Researcher: The target is a bacterial DUF3861 domain-containing protein, and the site is a loop with its flanking helices. The binder is an antibody Fv, numbered sequentially along each chain.

Target sequence: MNSYSYRVTVEPLTGSKGEPVEATALSFVIKNHDDILAIAERAKGRAGLDEETSTALAISLKMFSEVMLLNRKNPLFENIQGPFRDFIQAFKAAGKTDRAE

Starting design: VH: EVQLQQSGPELVKPGASVKISCKASGYTFTDYNIHWVKQSHGKSLEWVGYTNPKYGWTGYNQKFKSKATLTLDNSSRTAYMELRSLTSEDSAVYYCVRANDRDGDDTLQYWGQGTTLTVSS VL: DIKMTQSPSSMYASLGERVTITCKASQGILNFLSWFQQKPGKSPKTLIYRASNLADGVPSRFSGSGSGQDYSLTISSLEYEDMGIYYCLQDVSFRDTFGAGTKLELK

This is the structural model for those sequences.
Amino acid sequence: MNSYSYRVTVEPLTGSKGEPVEATALSFVIKNHDDILAIAERAKGRAGLDEETSTALAISLKMFSEVMLLNRKNPLFENIQGPFRDFIQAFKAAGKTDRAE
Amino acid sequence: EVQLQQSGPELVKPGASVKISCKASGYTFTDYNIHWVKQSHGKSLEWVGYTNPKYGWTGYNQKFKSKATLTLDNSSRTAYMELRSLTSEDSAVYYCVRANDRDGDDTLQYWGQGTTLTVSS
Amino acid sequence: DIKMTQSPSSMYASLGERVTITCKASQGILNFLSWFQQKPGKSPKTLIYRASNLADGVPSRFSGSGSGQDYSLTISSLEYEDMGIYYCLQDVSFRDTFGAGTKLELK
């Protein structure tokens, strides 16, 4: 199975009260069997979500699913596999919205 | 050379329990999962469950949760499956199988010779 | 649990024939599929893993293909030693499940 490699960076922008912060970004390398950037682009606007929210959801789902797949014998994941699959199917079937206001 | 040596055939009465052993050699025991597979009447294969020697995890096919108990003895590099409250439906050949942990892959790769269990009055 | 449906349940074939056995999963399994061969009185032997990878020591006349829910095992030119029962297995999730097997007999 071929896989892509990605660097994921979480860069702090503000503290919990909106104040500016000067903090070290967290970076780490992941692998995924899919082109997750292309998937996120295709997912924009699904399920009535704005572009940033649908992008965050799409990336989060791909990262979580890959961790779960590669660790599928870890009992932590035993009971979430079915419900997670159902959620993914619902998200893929959800239409995009152009509710402009 | 990877080898899984199972205990010998068992002939038991209904209601009894039996404990089948699977002694591993030729590899680092804690690096790989051991799975158990039931084969009925020389054809149907059913996954019973697995054990993880490194972390002590055990997982079961729901059908076998009340029937089987999977345990390990890391010091003797031996896996065990205990079958309880035996009935004629438990008569089968039971295999232990070492998984392949290449790249996190849990593919069933090396099979024991099988242990025949006959439950008869 | 994920159901694996093999076809056919049994078949006859002649030496040198191309033989194809299929396995259908009740949902997508992301190529986490293995094929096993079992001869009478023997333990199963792993032929193919991850849908298309040939296990060590397996003759190149065996190949696996497929994706999603639909997978196939092909023997390009049947030999006498290939008689036996063939099983598929999915291991994409916590609980593994086998197909019911396909018995391959000499015609």

How do they meet?

Modeller: All the structures and outcomes here are computed predictions, plausible but unverified by measurement. The target's loop runs from Arg72 to Asn74, with Leu69 and Leu70 in the helix before it and Pro75, Glu78, Gln81 and Arg85 in the helix after. Both antibody chains reach the loop. Each variant is compared with the baseline, meaning the best design so far.

Researcher: Does heavy-chain N33Y, in CDR-H1, do anything to binding at all?

Modeller: Yes, it strengthens predicted binding and becomes the baseline. Asn33 only grazes the target's Lys73, whereas tyrosine packs against it. The ring probably offers a broader surface for the hydrocarbon part of the lysine.

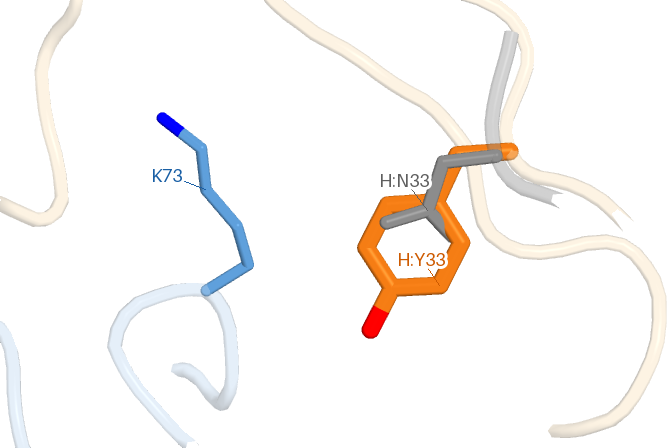
Heavy-chain N33Y beside target Lys73, with the old side chain gray, the new one orange and the target blue. Throughout, dashed lines are the polar contacts of just the one model drawn; the description keeps to bonds found in a majority of the models.

Researcher: Is binding enhanced by heavy-chain D106Y, in CDR-H3?

Modeller: Yes, it is predicted to be, and the mutation is kept. Aspartate brushes the target's Arg72 and Lys73; tyrosine lies against both and hydrogen-bonds to the backbone of target Leu70. That seems to outweigh the packing lost between light-chain Arg95 and target Glu78.

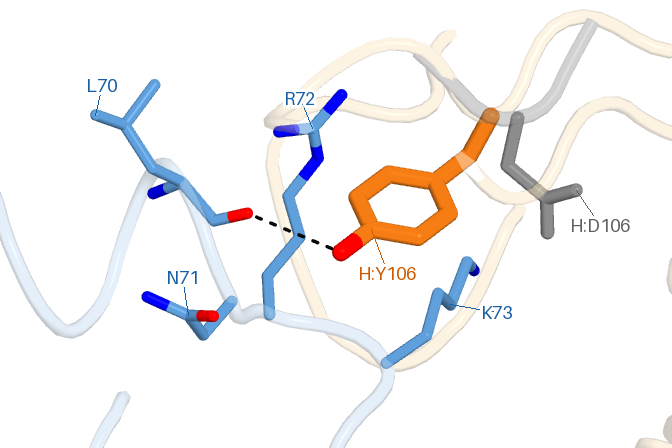
Heavy-chain D106Y with target Leu70, Asn71, Arg72 and Lys73.

Researcher: Would heavy-chain Y50Q in CDR-H2, with light-chain F94L in CDR-L3, strengthen the grip?

Modeller: No, the pair weakens the modelled grip. Gln50 keeps tyrosine's contacts with target Lys73. Leu94 trades packing on Lys73 for target Pro75 and loses a backbone hydrogen bond to target Gln81. Elsewhere, heavy-chain Tyr33 gains a bond to the Lys73 backbone, while light-chain Leu30 leaves target His33. Removing aromatic surface may be the cost, but neither mutation is isolated.

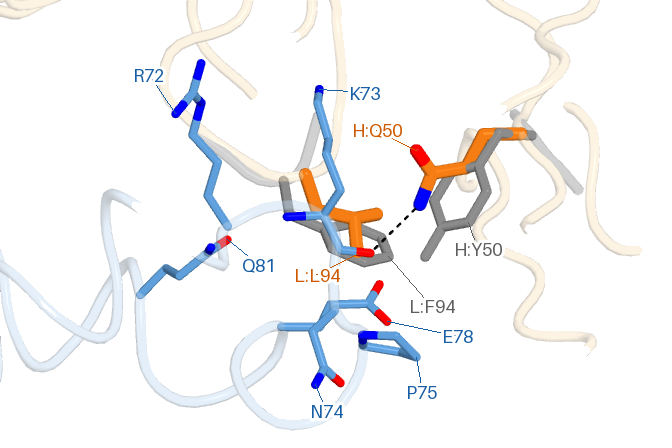
Light-chain F94L and heavy-chain Y50Q with target Arg72 to Pro75, Glu78 and Gln81.

Researcher: Does heavy-chain Y50W with light-chain D96N, in CDR-L3, affect binding?

Modeller: Yes, predicted binding weakens. Trp50 still rests against target Lys73 but loses the hydrogen bond to its backbone. Asn96 replaces a salt bridge to that lysine with a hydrogen bond. The missing charge is a plausible cause, though the bulkier ring could contribute.

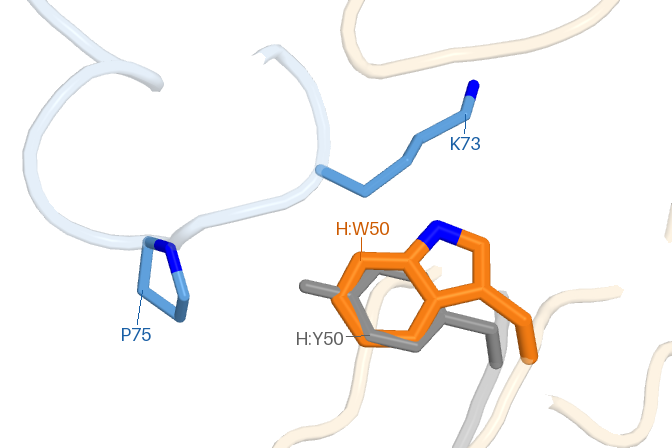
Heavy-chain Y50W with target Lys73 and Pro75.

Researcher: Is binding enhanced by heavy-chain W57Y, in CDR-H2, together with light-chain D96Q?

Modeller: No, it is predicted to be greatly diminished. In the baseline, Trp57 covers target Asn74 and Pro75, and Asp96 pairs with Lys73. The variant cannot be placed reliably, so blaming the smaller ring or the lost charge is only inference.

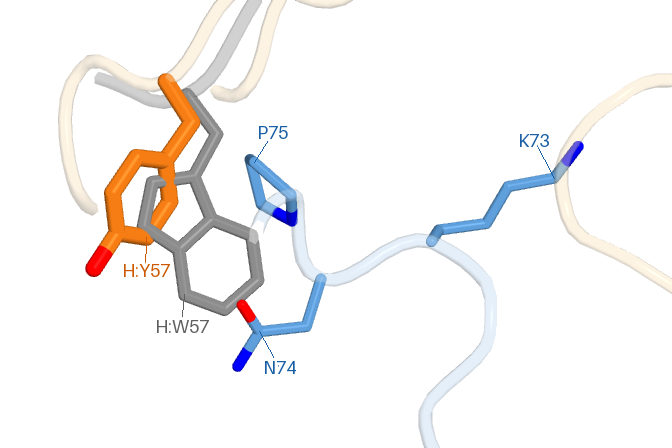
Heavy-chain W57Y, laid onto the baseline's pose, with target Lys73, Asn74 and Pro75.

Researcher: Would heavy-chain T58I, in CDR-H2, tighten the grip?

Modeller: No, computed binding stays roughly where it was, so threonine remains. Neither side chain makes lasting contact with the target, which may explain the indifference.

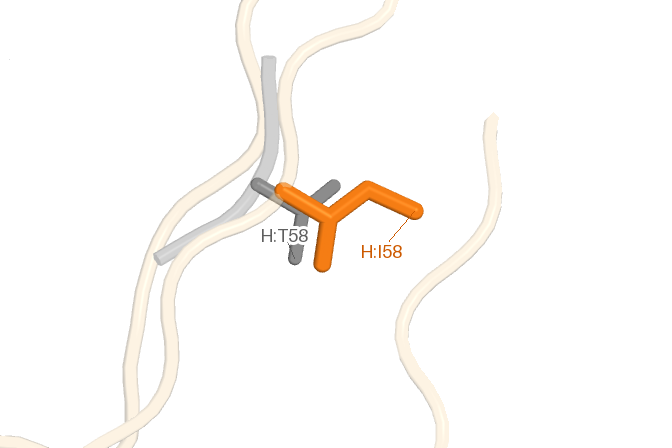
Heavy-chain T58I, with no target residue close enough to draw.

Researcher: Does light-chain D91L, in CDR-L3, make any difference?

Modeller: Yes, it sharply weakens predicted binding. Leucine keeps the backbone hydrogen bond to target Arg72 but cannot form aspartate's salt bridge. Hydrogen bonds also disappear between heavy-chain Gly104 and Arg72, heavy-chain Tyr106 and target Leu70, and light-chain Ser93 and target Lys73. The charge pair may hold the target's loop in position for both chains.

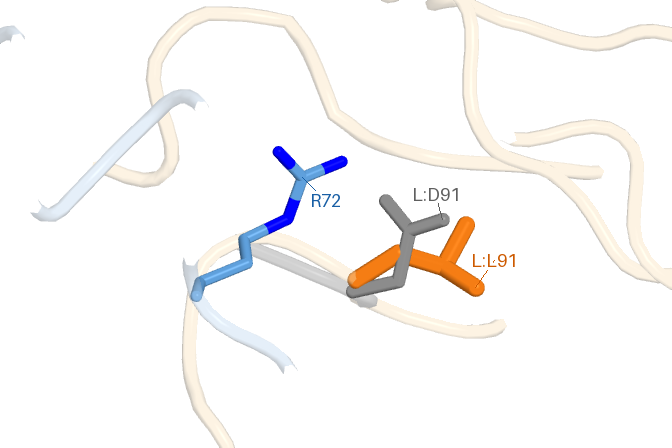
Light-chain D91L with target Arg72.

Researcher: Is binding enhanced by the light-chain D96Y variant?

Modeller: No, it is expected to fall steeply. Tyrosine cannot supply aspartate's salt bridge to target Lys73, and no dependable arrangement emerges to show new contacts. Lost charge and added bulk may both matter.

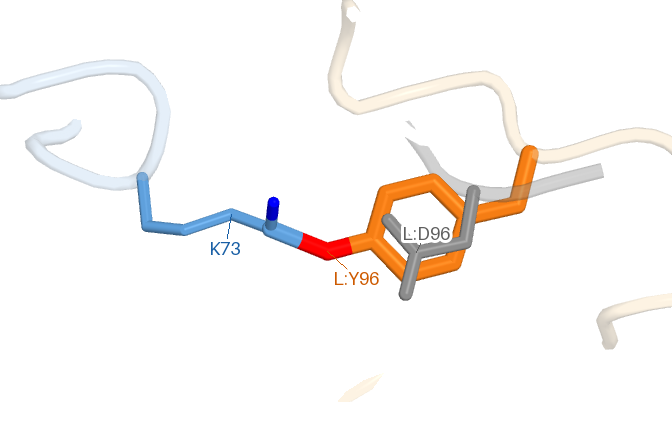
Light-chain D96Y with target Lys73.

Researcher: Would heavy-chain G104L and Y106D, both in CDR-H3, strengthen the hold?

Modeller: No, the modelled hold is far weaker. Gly104's backbone hydrogen bond to target Arg72 goes, and leucine merely skims target Met1, Leu70 and Arg72. Asp106 still meets target Lys73 but lacks tyrosine's Arg72 packing and Leu70 bond. Undoing the earlier gain probably hurts, although leucine's share is unknown.

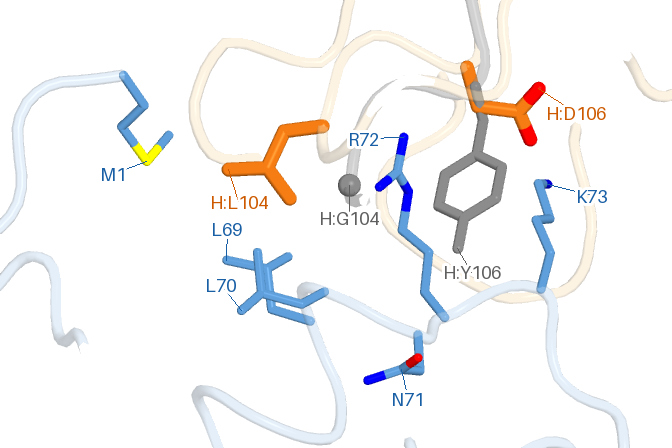
Heavy-chain Y106D and G104L with target Met1 and Leu69 to Lys73.

Researcher: Does light-chain D96W change binding at all?

Modeller: Yes, predicted binding is much weaker. The complex is too uncertain to assign contacts to tryptophan. As with tyrosine, a large neutral ring seems a poor substitute for the carboxylate facing target Lys73.

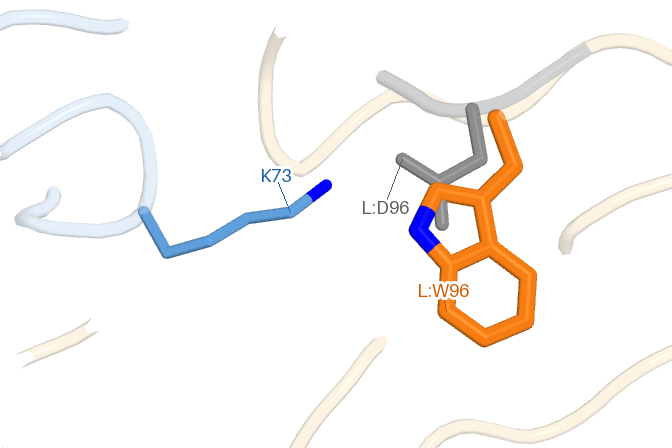
Light-chain D96W, laid onto the baseline's pose, with target Lys73.

Researcher: Is binding improved by heavy-chain G104Q?

Modeller: No, the prediction is essentially unaltered, and glycine stays. Glutamine gives up the backbone hydrogen bond to target Arg72 and packs against target Leu70. Either these changes offset each other or that bond contributes little.

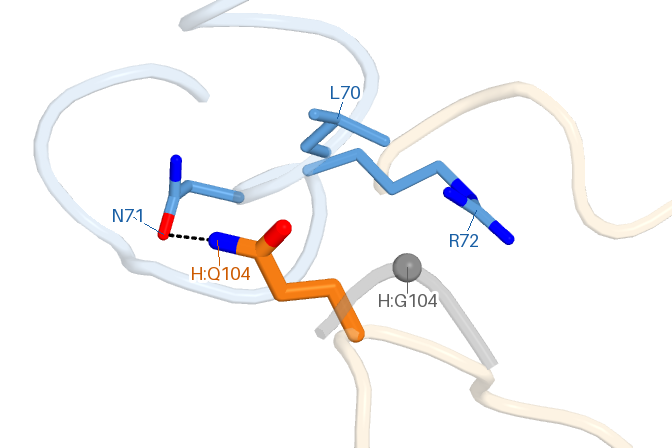
Heavy-chain G104Q with target Leu70, Asn71 and Arg72.

Researcher: Would light-chain D96S strengthen the grip?

Modeller: No, it loosens the predicted grip. Serine hydrogen-bonds to target Lys73 in place of the salt bridge. Light-chain Leu30 and Phe32 also lose their packing against target His33 and Met1, respectively. Since even a small polar residue falls short, the negative charge itself appears important.

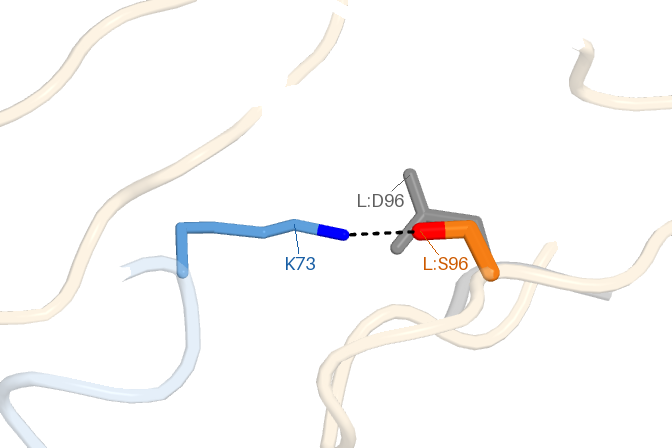
Light-chain D96S with target Lys73.

Researcher: Does light-chain D91Y do anything to binding?

Modeller: Yes, it greatly weakens computed binding. Aspartate holds target Arg72 through both backbone and side chain, while the tyrosine variant has no trustworthy placement. Taken with D91L, this suggests that bulk cannot replace the acid.

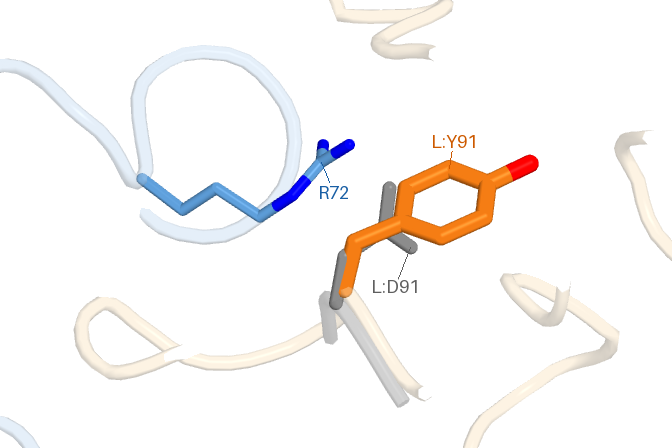
Light-chain D91Y with target Arg72.

Researcher: Is binding enhanced by heavy-chain Y106L with light-chain R50Q, in CDR-L2?

Modeller: No, it is predicted to be diminished. Leu106 preserves the packing against target Arg72 and Lys73 but loses the hydrogen bond to Leu70. Light-chain position 50 hardly reaches target Met1 with either side chain. That points toward the loss of tyrosine, without isolating it.

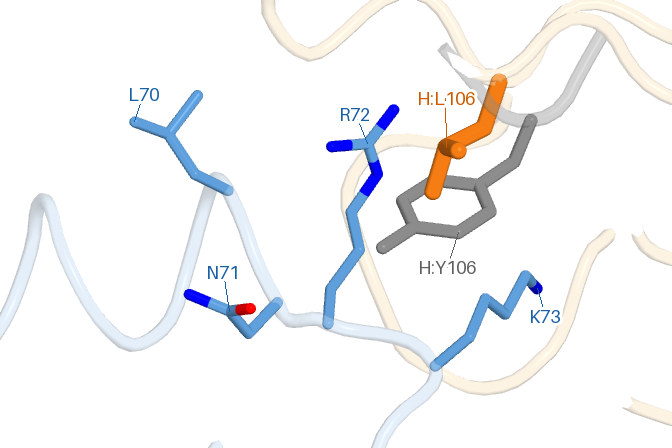
Heavy-chain Y106L with target Leu70 to Lys73.

Researcher: Would light-chain F32Y, in CDR-L1, give a firmer hold?

Modeller: No, modelled binding stays about level, and phenylalanine is retained. Both rings sit against target Leu69 and Arg72. Tyrosine loses the packing with target Met1, apparently at little cost, and its hydroxyl gains no hydrogen bond to the target.

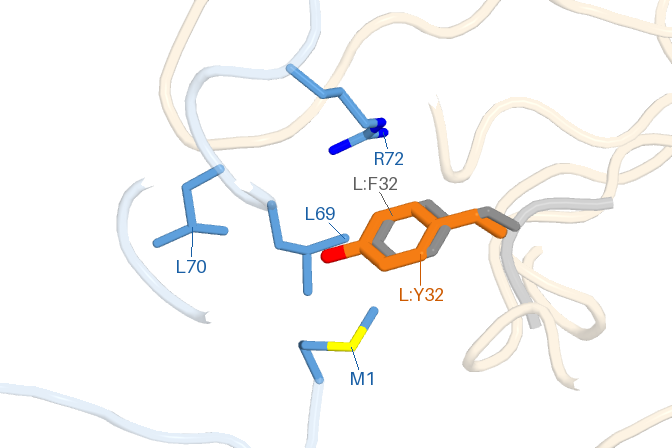
Light-chain F32Y with target Met1, Leu69, Leu70 and Arg72.

Researcher: Does heavy-chain T58S have any effect?

Modeller: Not really, it is predicted to be neutral and is not kept. Threonine has no stable contact, and serine only grazes target Pro75. Light-chain Arg50 gains packing against target Met1, without evident benefit.

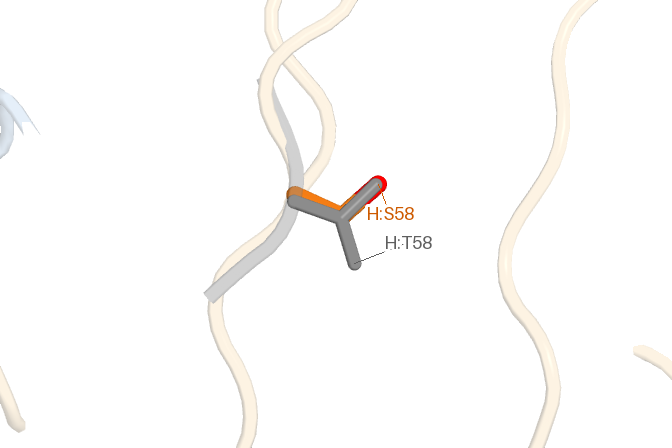
Heavy-chain T58S, with no target residue near enough to show.

Researcher: Is binding enhanced by heavy-chain Y50F and Y55K, both in CDR-H2?

Modeller: Yes, predicted binding is enhanced, and both join the baseline. Phe50 packs against target Lys73 without tyrosine's hydrogen bond, while position 55 makes no persistent contact before or after. Heavy-chain Trp57 gains packing with Lys73, and light-chain Phe94 with target Asn74 and Pro75. Dropping the hydroxyl may let these rings settle closer, but an indirect effect of Lys55 is also possible.

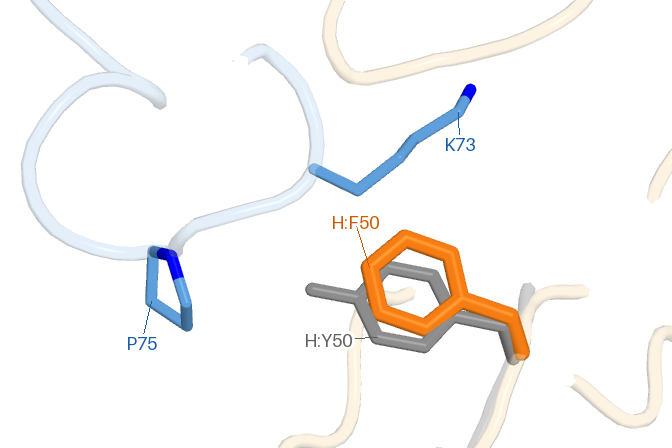
Heavy-chain Y50F with target Lys73 and Pro75.

Researcher: Would heavy-chain Y106K with light-chain F94Y strengthen the grip?

Modeller: No, the expected grip weakens. Tyr94 reproduces phenylalanine's contacts. Lys106 loses the bond to target Leu70 and the packing against Arg72 and Lys73, leaving only a glancing touch on Arg72. A positive charge beside those basic residues is the likelier cause, though the mutations come together.

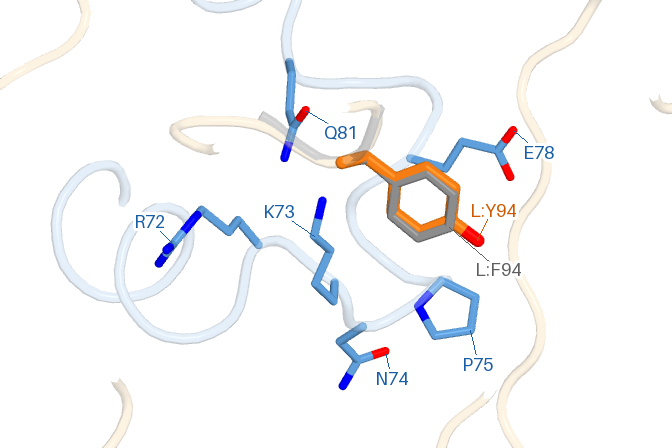
Light-chain F94Y with target Arg72 to Pro75, Glu78 and Gln81.

Researcher: Which design comes out best overall?

Modeller: The one carrying heavy-chain N33Y, Y50F, Y55K and D106Y, with the light chain unchanged. Its predicted binding is far better than the starting design's, with moderate confidence in the interface.

Final design: VH: EVQLQQSGPELVKPGASVKISCKASGYTFTDYYIHWVKQSHGKSLEWVGFTNPKKGWTGYNQKFKSKATLTLDNSSRTAYMELRSLTSEDSAVYYCVRANDRDGDYTLQYWGQGTTLTVSS VL: DIKMTQSPSSMYASLGERVTITCKASQGILNFLSWFQQKPGKSPKTLIYRASNLADGVPSRFSGSGSGQDYSLTISSLEYEDMGIYYCLQDVSFRDTFGAGTKLELK

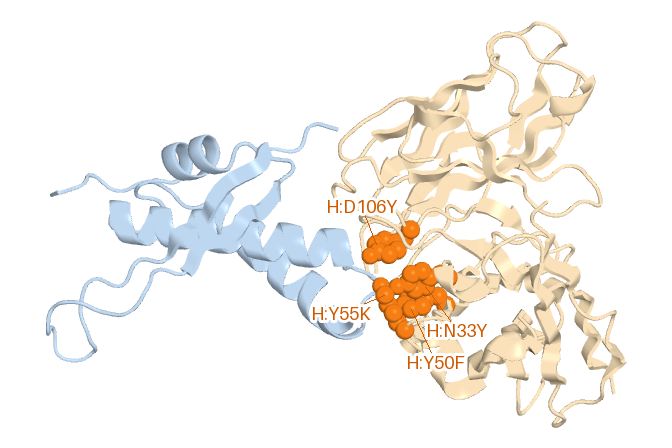
The whole final complex, with the target pale blue, the binder pale orange and side chains that differ from the start as orange spheres.

Researcher: What does this target want from a binder?

Modeller: The predictions favor acidic partners for its basic loop, surrounded by aromatic rings. Light-chain Asp91 pairs with target Arg72, and light-chain Asp96 with target Lys73. Heavy-chain Tyr33 adds packing against Lys73, while heavy-chain Tyr106 covers both basic residues and bonds to the target's Leu70 backbone. Heavy-chain Phe50 and Trp57 and light-chain Phe94 complete the aromatic surround, though the evidence for them comes from paired mutations.

The predictions argue against neutralizing either light-chain aspartate, especially with a bulky residue, and against aspartate at heavy-chain 106. Leucine and lysine there also look unfavorable, with less certainty. Heavy-chain 58 tolerates isoleucine or serine, heavy-chain 104 glutamine, and light-chain 32 tyrosine, but none of these offers a predicted gain.